# Mutating an antibody Fv against a Campylobacterales cupin

A methionine, followed along its β-strand by an isoleucine and a leucine, marked the site studied on this cupin domain-containing protein from Campylobacterales. The binder was an antibody Fv, with a heavy chain (HC) and a light chain (LC). All structures and binding effects described here were computed, and none was measured.

Target sequence: MNIFENLNIPKVGENFEALYEKDGILIERIISSDTPDIKEYSQPYDEWLVLLKGEATLEINHEMILLEVGDTKLIKKDTPHKVISTKKGTIWLCIHLKNR

Starting Fv: VH: QVQLLESGGKLVKPGGSLRLSCAASGFKFKHFPDIWIRQAPGKGLEWISYIENPSGYAIYADSLMGRFTISRDNAKNSLYLQMNSLRTEDTAVYYCARRAILSIRHPNSPSAFMHWGQGTLVTVSS VL: DIVMTQSPLSLPVTPGEPASISCRSSQSLLNLFGKNSLEWYLQKPGQSPQLLIYLASNRASGVPDRFSGSGSGTDFTLKISRVEAEDAGVYYCMQAVQPPLTFGGGTKVEIK

Folding the sequences together gives this model.
């Protein structure tokens, strides 16, 4: 599978696609529209993400941060976050560390 | 060169409405909140609202939500504040301001309020 | 909301002498990058505010080196090593870690 191919860009929000899930590790490809679903997430586990294409603005623990291609971020468990803006077709890779 | 120019401030009666404008130019960054800050006569500075570009995501000070609406015209690079149901405590000089959003690549970048306009005076009085 | 408390409220200073202004926040101002998101502004009489210090200790462009900021977490200080007449005005600290962005009550510096 090529992470840059067979994209399903949603009209609104994000599409989530599981690439791997085993032993408490979930790896997802996330594809954003230009109209992200601005809602708060707060997971009981750590998430690590990298932005592979496009650009985004996140609100993490009430702070705004810009991510560009190649930027990574660890979002620790129980940290509220929102996707505020994304360029259409932005591609994320997210690793969820659910049993750590 | 960076410029911020507020306009539209005037004397209005309590219960009235007023729309403030802010023209911005010369900023180099593409991702920013636009912000309204006010200062009542003889008082300190108060942040009142912001709107994120490009999303239009807006946040208001709790006490002002519902009476004020922030908006942008991206084609004109202009910021607006619609003020309704005005009260005497809304009397202030209103400033617009813009700051960059911090990025992972530039964590030490000056994203502060480096440029201020002259402000525009709103007086709410009988 | 993060409460910002400044002291003193009024600070008369003899020209050429040092001045020190304290700012305390109700919670830590460390941002996502481990930097203290605290700013200092000066408002001279009849003027708009102007930036002095960002990220607690960085002087803004054009600010004289007699101004210095220090502190971390919840306790911050602005120092003026040798006060000059043009330093008169009201000094504000502000936290920029999260909305609502909140200012201290101000410190009026007067030249005696």

Numbering is sequential along each chain. Antibody residues carry HC or LC, and unprefixed residues belong to the target. In the starting model, CDR-H3 lay along Met64, Ile65 and Leu66 and reached Glu68 and Asp71. CDR-H1 met Glu55, CDR-H2 faced Ile84 and Ser85, and the LC covered the region from Ile60 to Ile65. Each design was built on the best so far, termed the baseline, and compared with it.

## 1. HC P54K/P107A

Predicted engagement of the target by the HC P54K/P107A variant intensified. In CDR-H2, HC Pro54 had only rested against Ser85; the lysine kept that contact and formed a salt bridge with Glu55. Nearby, HC Glu52 gained a hydrogen bond to Ser85 and HC Ser55 one to the Ile84 backbone, although HC His31 lost its bond to Glu55. HC residue 107 made no stable contact in either form. Charge pairing was a plausible, though not isolated, cause, and both mutations entered the baseline.

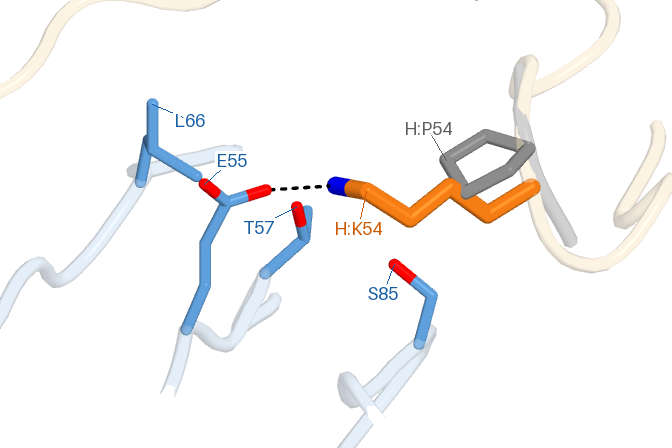
HC P54K near Glu55 and Ser85, with the old side chain in gray, the new one in orange and target residues in blue. In every panel, a dashed line is a polar contact in that particular model; the discussion ignores those that don't recur across predictions.

## 2. HC R105N/H106N

With HC R105N/H106N, the Fv was predicted to bind far less readily, and no reliable pose emerged. HC Arg105 in CDR-H3 had formed a salt bridge with Asp71, lain against Glu68 and hydrogen-bonded to the Val69 backbone, whereas HC His106 only grazed Glu68. Asparagine, short and neutral, probably could not replace arginine at this acidic patch. The baseline stood.

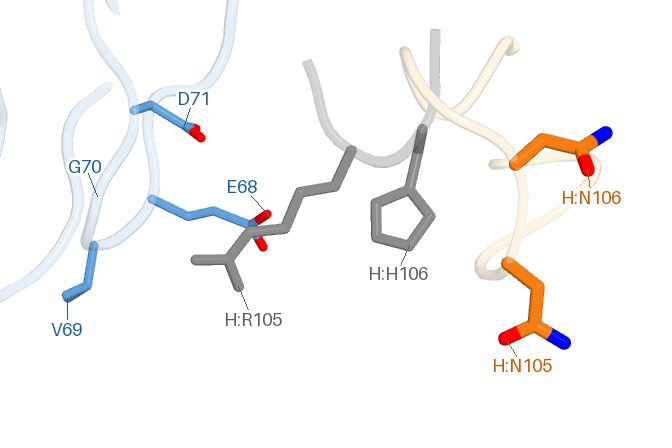
HC R105N/H106N laid onto the baseline pose, beside Glu68, Val69 and Asp71.

## 3. HC I104A and LC L32N

For HC I104A with LC L32N, the computed result was a large loss relative to the baseline, and the complex could not be modelled with confidence. LC Leu32 in CDR-L1 had nestled against Ile60, Glu63 and Ile65, its backbone bonded to Glu63, while HC Ile104 had touched Asp71. Both mutations removed hydrophobic surface, and a polar amide seemed ill suited to the target's isoleucines. Neither was kept.

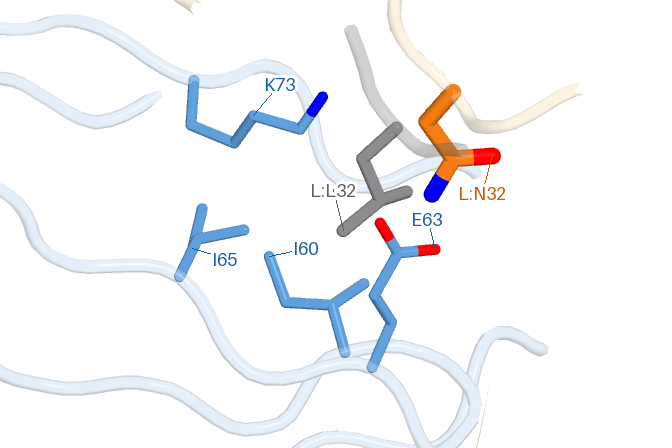
LC L32N superimposed on the baseline pose, near Ile60, Glu63 and Ile65.

## 4. LC Q98K/L101F

Modelled engagement strengthened in the LC Q98K/L101F variant. Within CDR-L3, LC Lys98 lay against His62 as the glutamine had, and LC residue 101 had no lasting target contact before or after. A positive charge might suit the vicinity of Glu63, but the contacts did not explain the gain. Both mutations were carried forward.

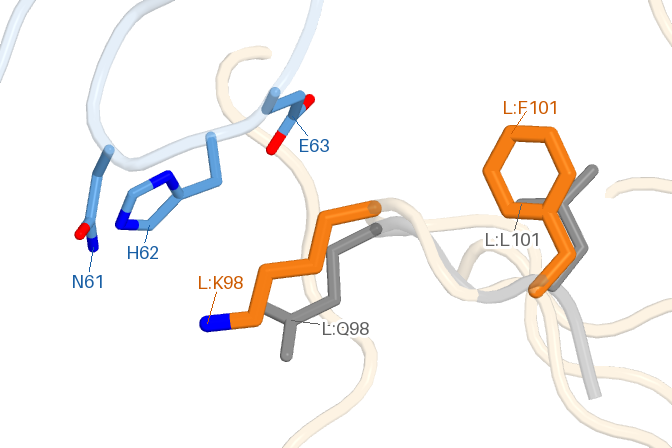
LC Q98K/L101F with Asn61, His62 and Glu63.

## 5. HC S55G and LC N31E

Carrying HC S55G and LC N31E, the Fv was expected to bind much less readily and had no dependable pose. HC Ser55 had hydrogen-bonded to the Ile84 backbone, and LC Asn31 had brushed Glu63. Glycine removed the hydroxyl, while glutamate brought a negative charge near another. Either could have been responsible, and both were discarded.

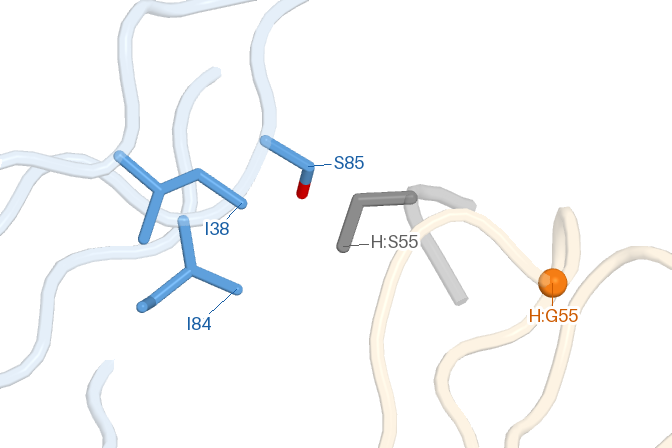
HC S55G placed on the baseline pose, beside Ile84 and Ser85.

## 6. HC K54R/S111D

The predicted result for HC K54R/S111D was a gain over the baseline. HC Arg54 preserved the Glu55 salt bridge and added hydrogen bonds to Thr57 and Ser85 and contact with Thr86, consistent with a guanidinium group's ability to serve several partners. HC Ile101 also reached Thr57, and HC His106 bonded to Glu68. HC residue 111 still made no steady contact, though an indirect contribution could not be excluded. This design became the baseline.

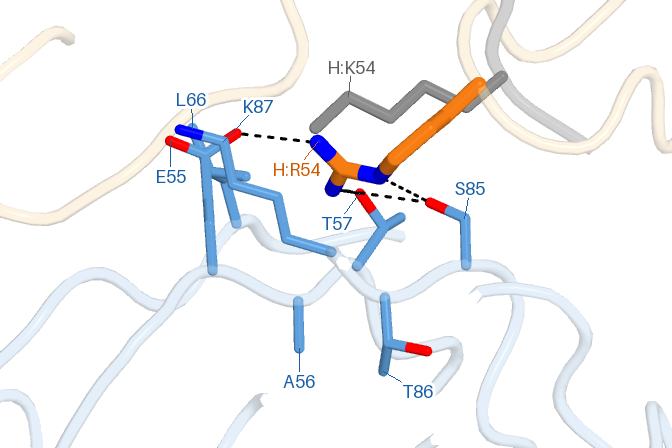
HC K54R among Glu55, Thr57, Ser85 and Thr86.

## 7. HC R54K/I104R

Computed engagement by the HC R54K/I104R variant waned. HC Lys54 retained the Glu55 salt bridge but not the hydrogen bonds to Thr57 and Ser85. HC Arg104 paired with Glu68 and Asp71, yet HC Ser103 and HC His106 lost their bonds to Glu68, and HC Arg105 its bond to Val69. The new salt bridges apparently failed to offset these losses, and the baseline was retained.

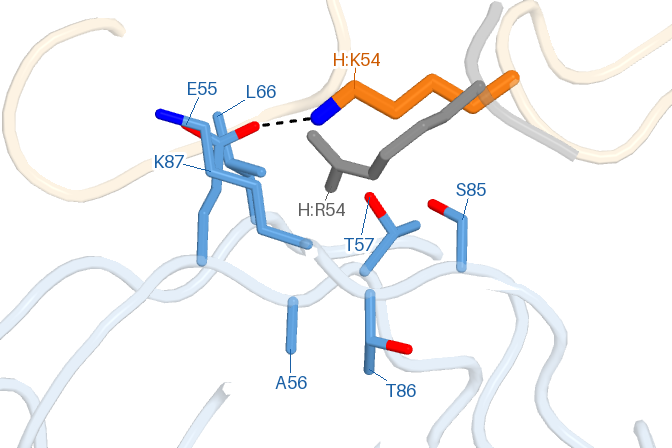
HC R54K with Glu55, Thr57 and Ser85.

## 8. HC I104R and LC G34D

Given HC I104R and LC G34D, the Fv was predicted to bind about as before. HC Arg104 turned the isoleucine's simple contact with Asp71 into a salt bridge, but the bonds from HC Ser103 to Glu68 and from HC Arg105 to Val69 again disappeared. LC residue 34 had no stable contact in either form. The extra arginine seemed to trade one interaction for others, and neither mutation was adopted.

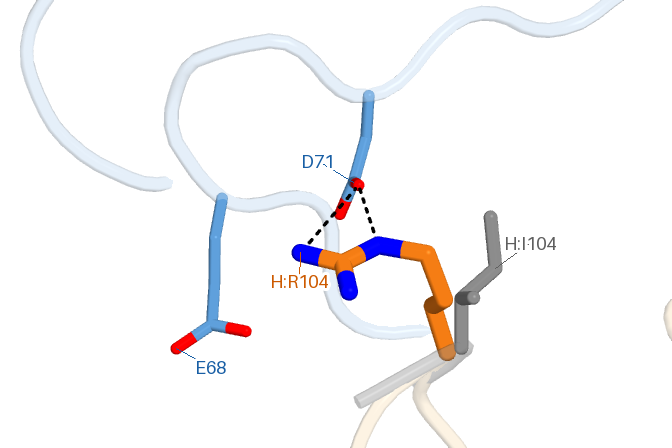
HC I104R beside Glu68 and Asp71.

## 9. HC R54K and LC A96P

HC R54K with LC A96P gave a loss in computed binding. The lysine again kept the Glu55 salt bridge while giving up arginine's bonds to Thr57 and Ser85, and HC His106 released Glu68. LC Pro96, like the alanine, made no steady contact, although neighbouring LC Val97 settled against Glu63. Together with design 7, this suggested that arginine's extra bonds were useful in this baseline, which stayed in place.

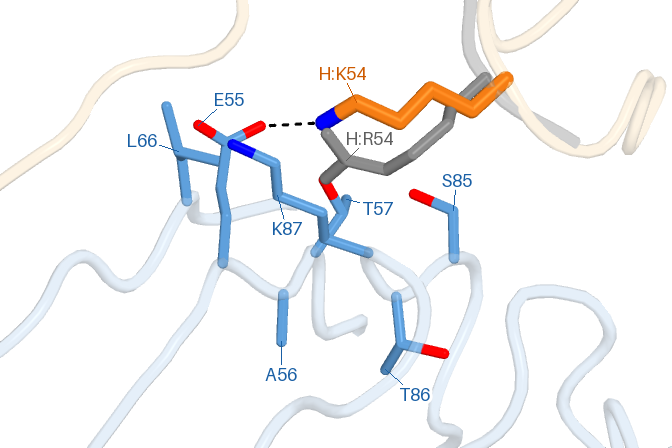
HC R54K near Glu55, Ser85 and Thr86.

## 10. HC Y57F/L102F

Predicted engagement declined for the HC Y57F/L102F variant. HC Phe57 preserved the tyrosine's packing against Ile38, Met64 and Ile84 but, lacking a hydroxyl, lost the hydrogen bond to Lys82. HC Phe102 kept the leucine's backbone-to-backbone bond with Leu66. The missing hydroxyl was therefore the more evident explanation, and the pair was set aside.

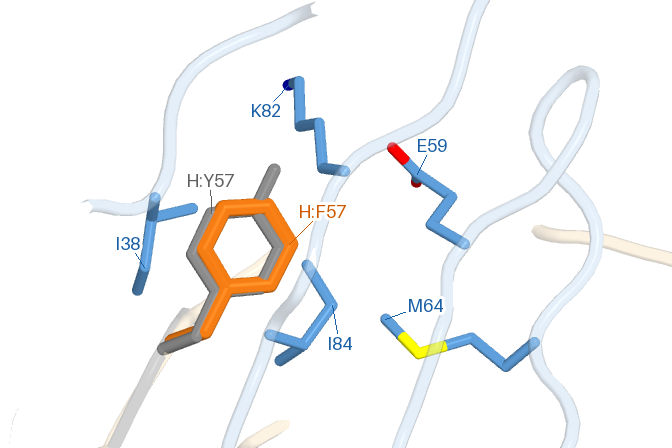
HC Y57F among Ile38, Met64, Lys82 and Ile84.

## 11. HC R54H and LC N31L

With HC R54H and LC N31L, the Fv was expected to bind far less readily, and its placement became uncertain. Histidine, shorter and mostly neutral, was unlikely to reproduce the links from HC Arg54 to Glu55, Thr57 and Ser85. Leucine meanwhile removed a polar group at the edge of Glu63. The effects could not be separated, and the baseline was unchanged.

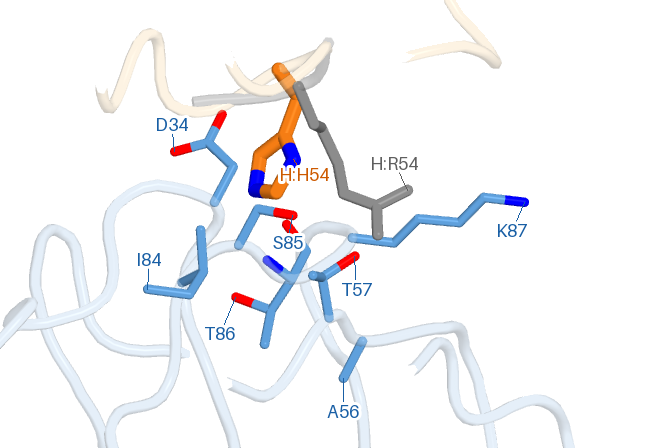
HC R54H overlaid on the baseline pose, near Thr57, Ser85 and Thr86.

## 12. HC I101L and LC V97N

Modelled binding of the design bearing HC I101L and LC V97N fell below the baseline. HC Ile101 had spanned Thr57, Met64, Ile65 and Leu66; leucine, branching further from the backbone, missed Ile65. HC Ser103 also lost its bond to Glu68. LC Asn97 lay closer to Glu63 than the valine had, but this and other new packing seemingly did not compensate. Neither mutation was retained.

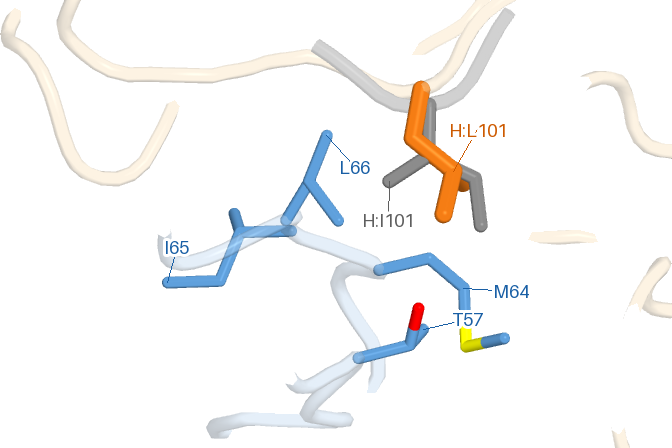
HC I101L with Thr57, Met64, Ile65 and Leu66.

## 13. HC S55V and LC N31I

Computed engagement dropped sharply with HC S55V and LC N31I, leaving no trustworthy pose. Valine could not supply the hydroxyl that HC Ser55 offered the Ile84 backbone, and isoleucine placed a branched hydrocarbon beside Glu63. As in designs 5 and 11, LC Asn31 had been replaced, so it might have mattered more than its slight contact implied, perhaps by shaping CDR-L1. The baseline stood.

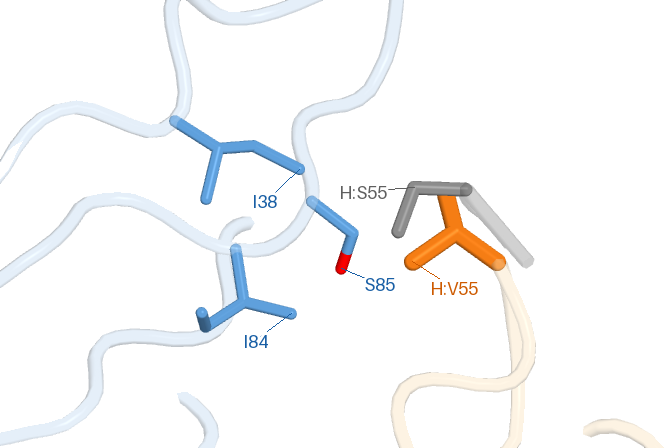
HC S55V beside Ile38, Ile84 and Ser85.

## 14. HC E52M and LC K98Q

Bearing HC E52M and LC K98Q, the Fv was predicted to bind much less readily. HC Glu52 had hydrogen-bonded to Thr57 and Ser85 and leaned on Ile84; methionine only skimmed Met64 and Ile84. HC Arg54 also lost Ser85, while the restored LC Gln98 still met His62. The carboxylate appeared to organise this polar corner of the interface, and both mutations were dropped.

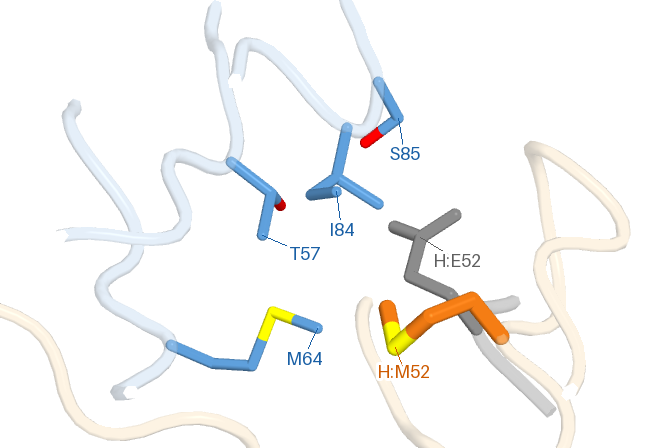
HC E52M with Thr57, Met64, Ile84 and Ser85.

## 15. HC P33L/R54K

For HC P33L/R54K, the computed result was a gain over the baseline. In CDR-H1, HC Leu33 packed against Met64, where the proline had made no steady contact. HC Lys54 only grazed Glu55 and Ser85, and HC His106 lost its bond to Glu68, but HC His31 regained its hydrogen bond to Glu55 and its contact with Leu66. Because HC R54K had accompanied losses earlier, the leucine's hydrophobic contact was the likelier benefit. Both mutations passed into the baseline.

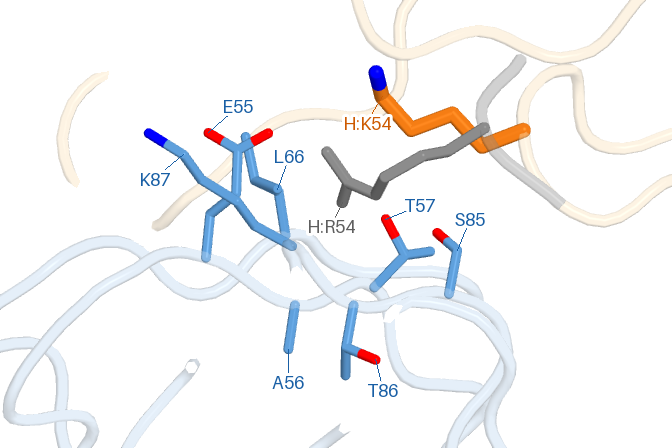
HC R54K in the vicinity of Glu55, Leu66 and Ser85.

## 16. HC L33G/E52D

Predicted engagement by the HC L33G/E52D variant waned steeply. HC Gly33 had no side chain to offer Met64. HC Asp52 still touched Ile84 but lost the glutamate's contact with Met64 and its bond to Ser85, and HC Ser55 no longer bonded to Ile84. Reach, and not merely charge, seemed to matter here. The design was not pursued.

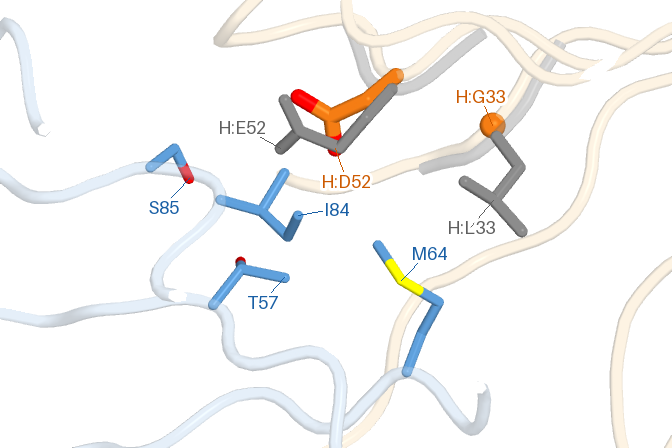
HC L33G/E52D near Met64, Ile84 and Ser85.

## 17. HC L102R/H106N

With HC L102R/H106N, the Fv was expected to bind much as before. HC Arg102 kept the backbone bond to Leu66, which required no particular side chain. HC Asn106 gave up the histidine's marginal contact with Glu68, and HC Ser103 also left that residue, while HC Ile104 gained packing and a backbone bond to Leu66. Tolerance of HC H106N here pointed to HC R105N as the main liability in design 2. The baseline was kept.

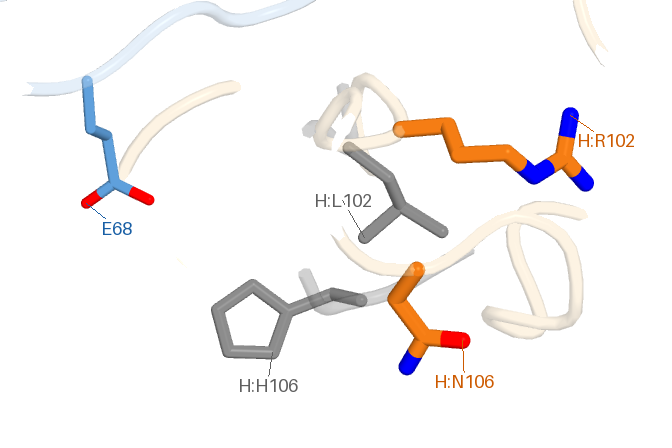
HC L102R/H106N with Glu68.

## 18. HC Y57R/I104L

HC Y57R/I104L produced a large loss in predicted binding. HC Tyr57 had lain across Ile38, Met64 and Ile84 and hydrogen-bonded to Glu59 and Lys82. Arginine formed a salt bridge with Glu59 but brought its positive charge close to Lys82 and kept only the Ile84 packing. HC Leu33, HC Glu52 and HC Ser55 also lost interactions, while HC residue 104 remained marginal. Repulsion and loss of the ring probably outweighed the ion pair, and neither mutation was kept.

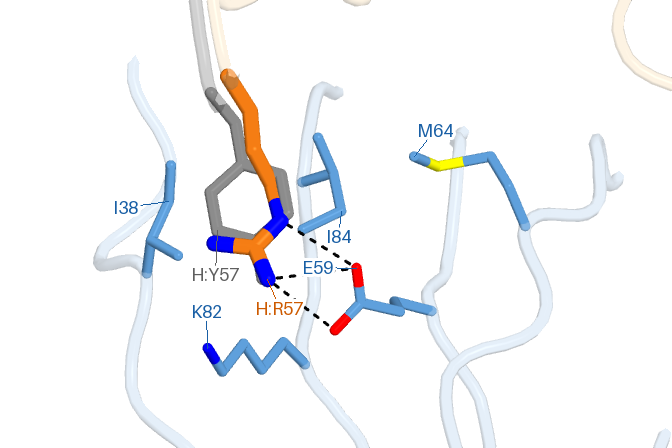
HC Y57R among Ile38, Glu59, Met64, Lys82 and Ile84.

## The final design and the preferences of the site

Design 15 was the best overall, with a confidently modelled interface and predicted binding far above that of the starting Fv. It carried HC P33L/P54K/P107A/S111D and LC Q98K/L101F.

Final Fv: VH: QVQLLESGGKLVKPGGSLRLSCAASGFKFKHFLDIWIRQAPGKGLEWISYIENKSGYAIYADSLMGRFTISRDNAKNSLYLQMNSLRTEDTAVYYCARRAILSIRHANSPDAFMHWGQGTLVTVSS VL: DIVMTQSPLSLPVTPGEPASISCRSSQSLLNLFGKNSLEWYLQKPGQSPQLLIYLASNRASGVPDRFSGSGSGTDFTLKISRVEAEDAGVYYCMQAVKPPFTFGGGTKVEIK

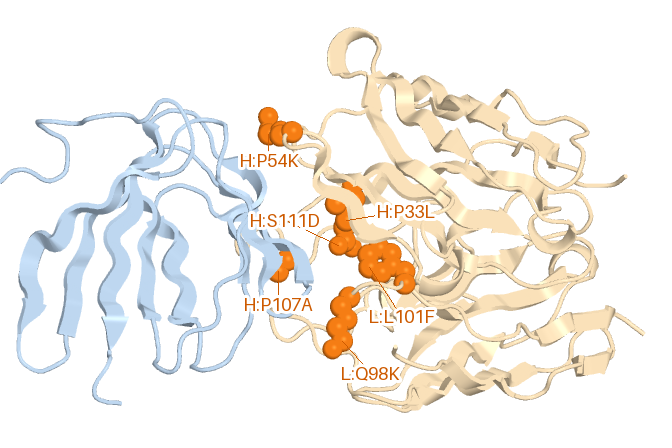
The final complex, with the target in pale blue, the Fv in pale orange and side chains differing from the start as orange spheres.

Although mutations were only tested in pairs, the predictions favored hydrophobic cover of the strand from Met64 to Leu66, supplied by HC Leu33, HC Ile101 and LC Leu32. Around it, they favored polar groups of suitable reach: HC Arg105 at Glu68 and Asp71, HC Glu52 at Ser85, HC Ser55 at the Ile84 backbone, and HC Tyr57, whose ring covered Ile84 while its hydroxyl served Glu59 and Lys82. Near Glu55, the favored designs had lysine or arginine at HC position 54, with neither superior in every background. HC position 102 bonded to Leu66 through its backbone and appeared more permissive.

The predictions disfavored shortening the central side chains or removing their hydrogen-bonding groups, placing a positive charge beside Lys82 and, less certainly, replacing LC Asn31. An added salt bridge brought no predicted advantage where established hydrogen bonds or packing were lost with it.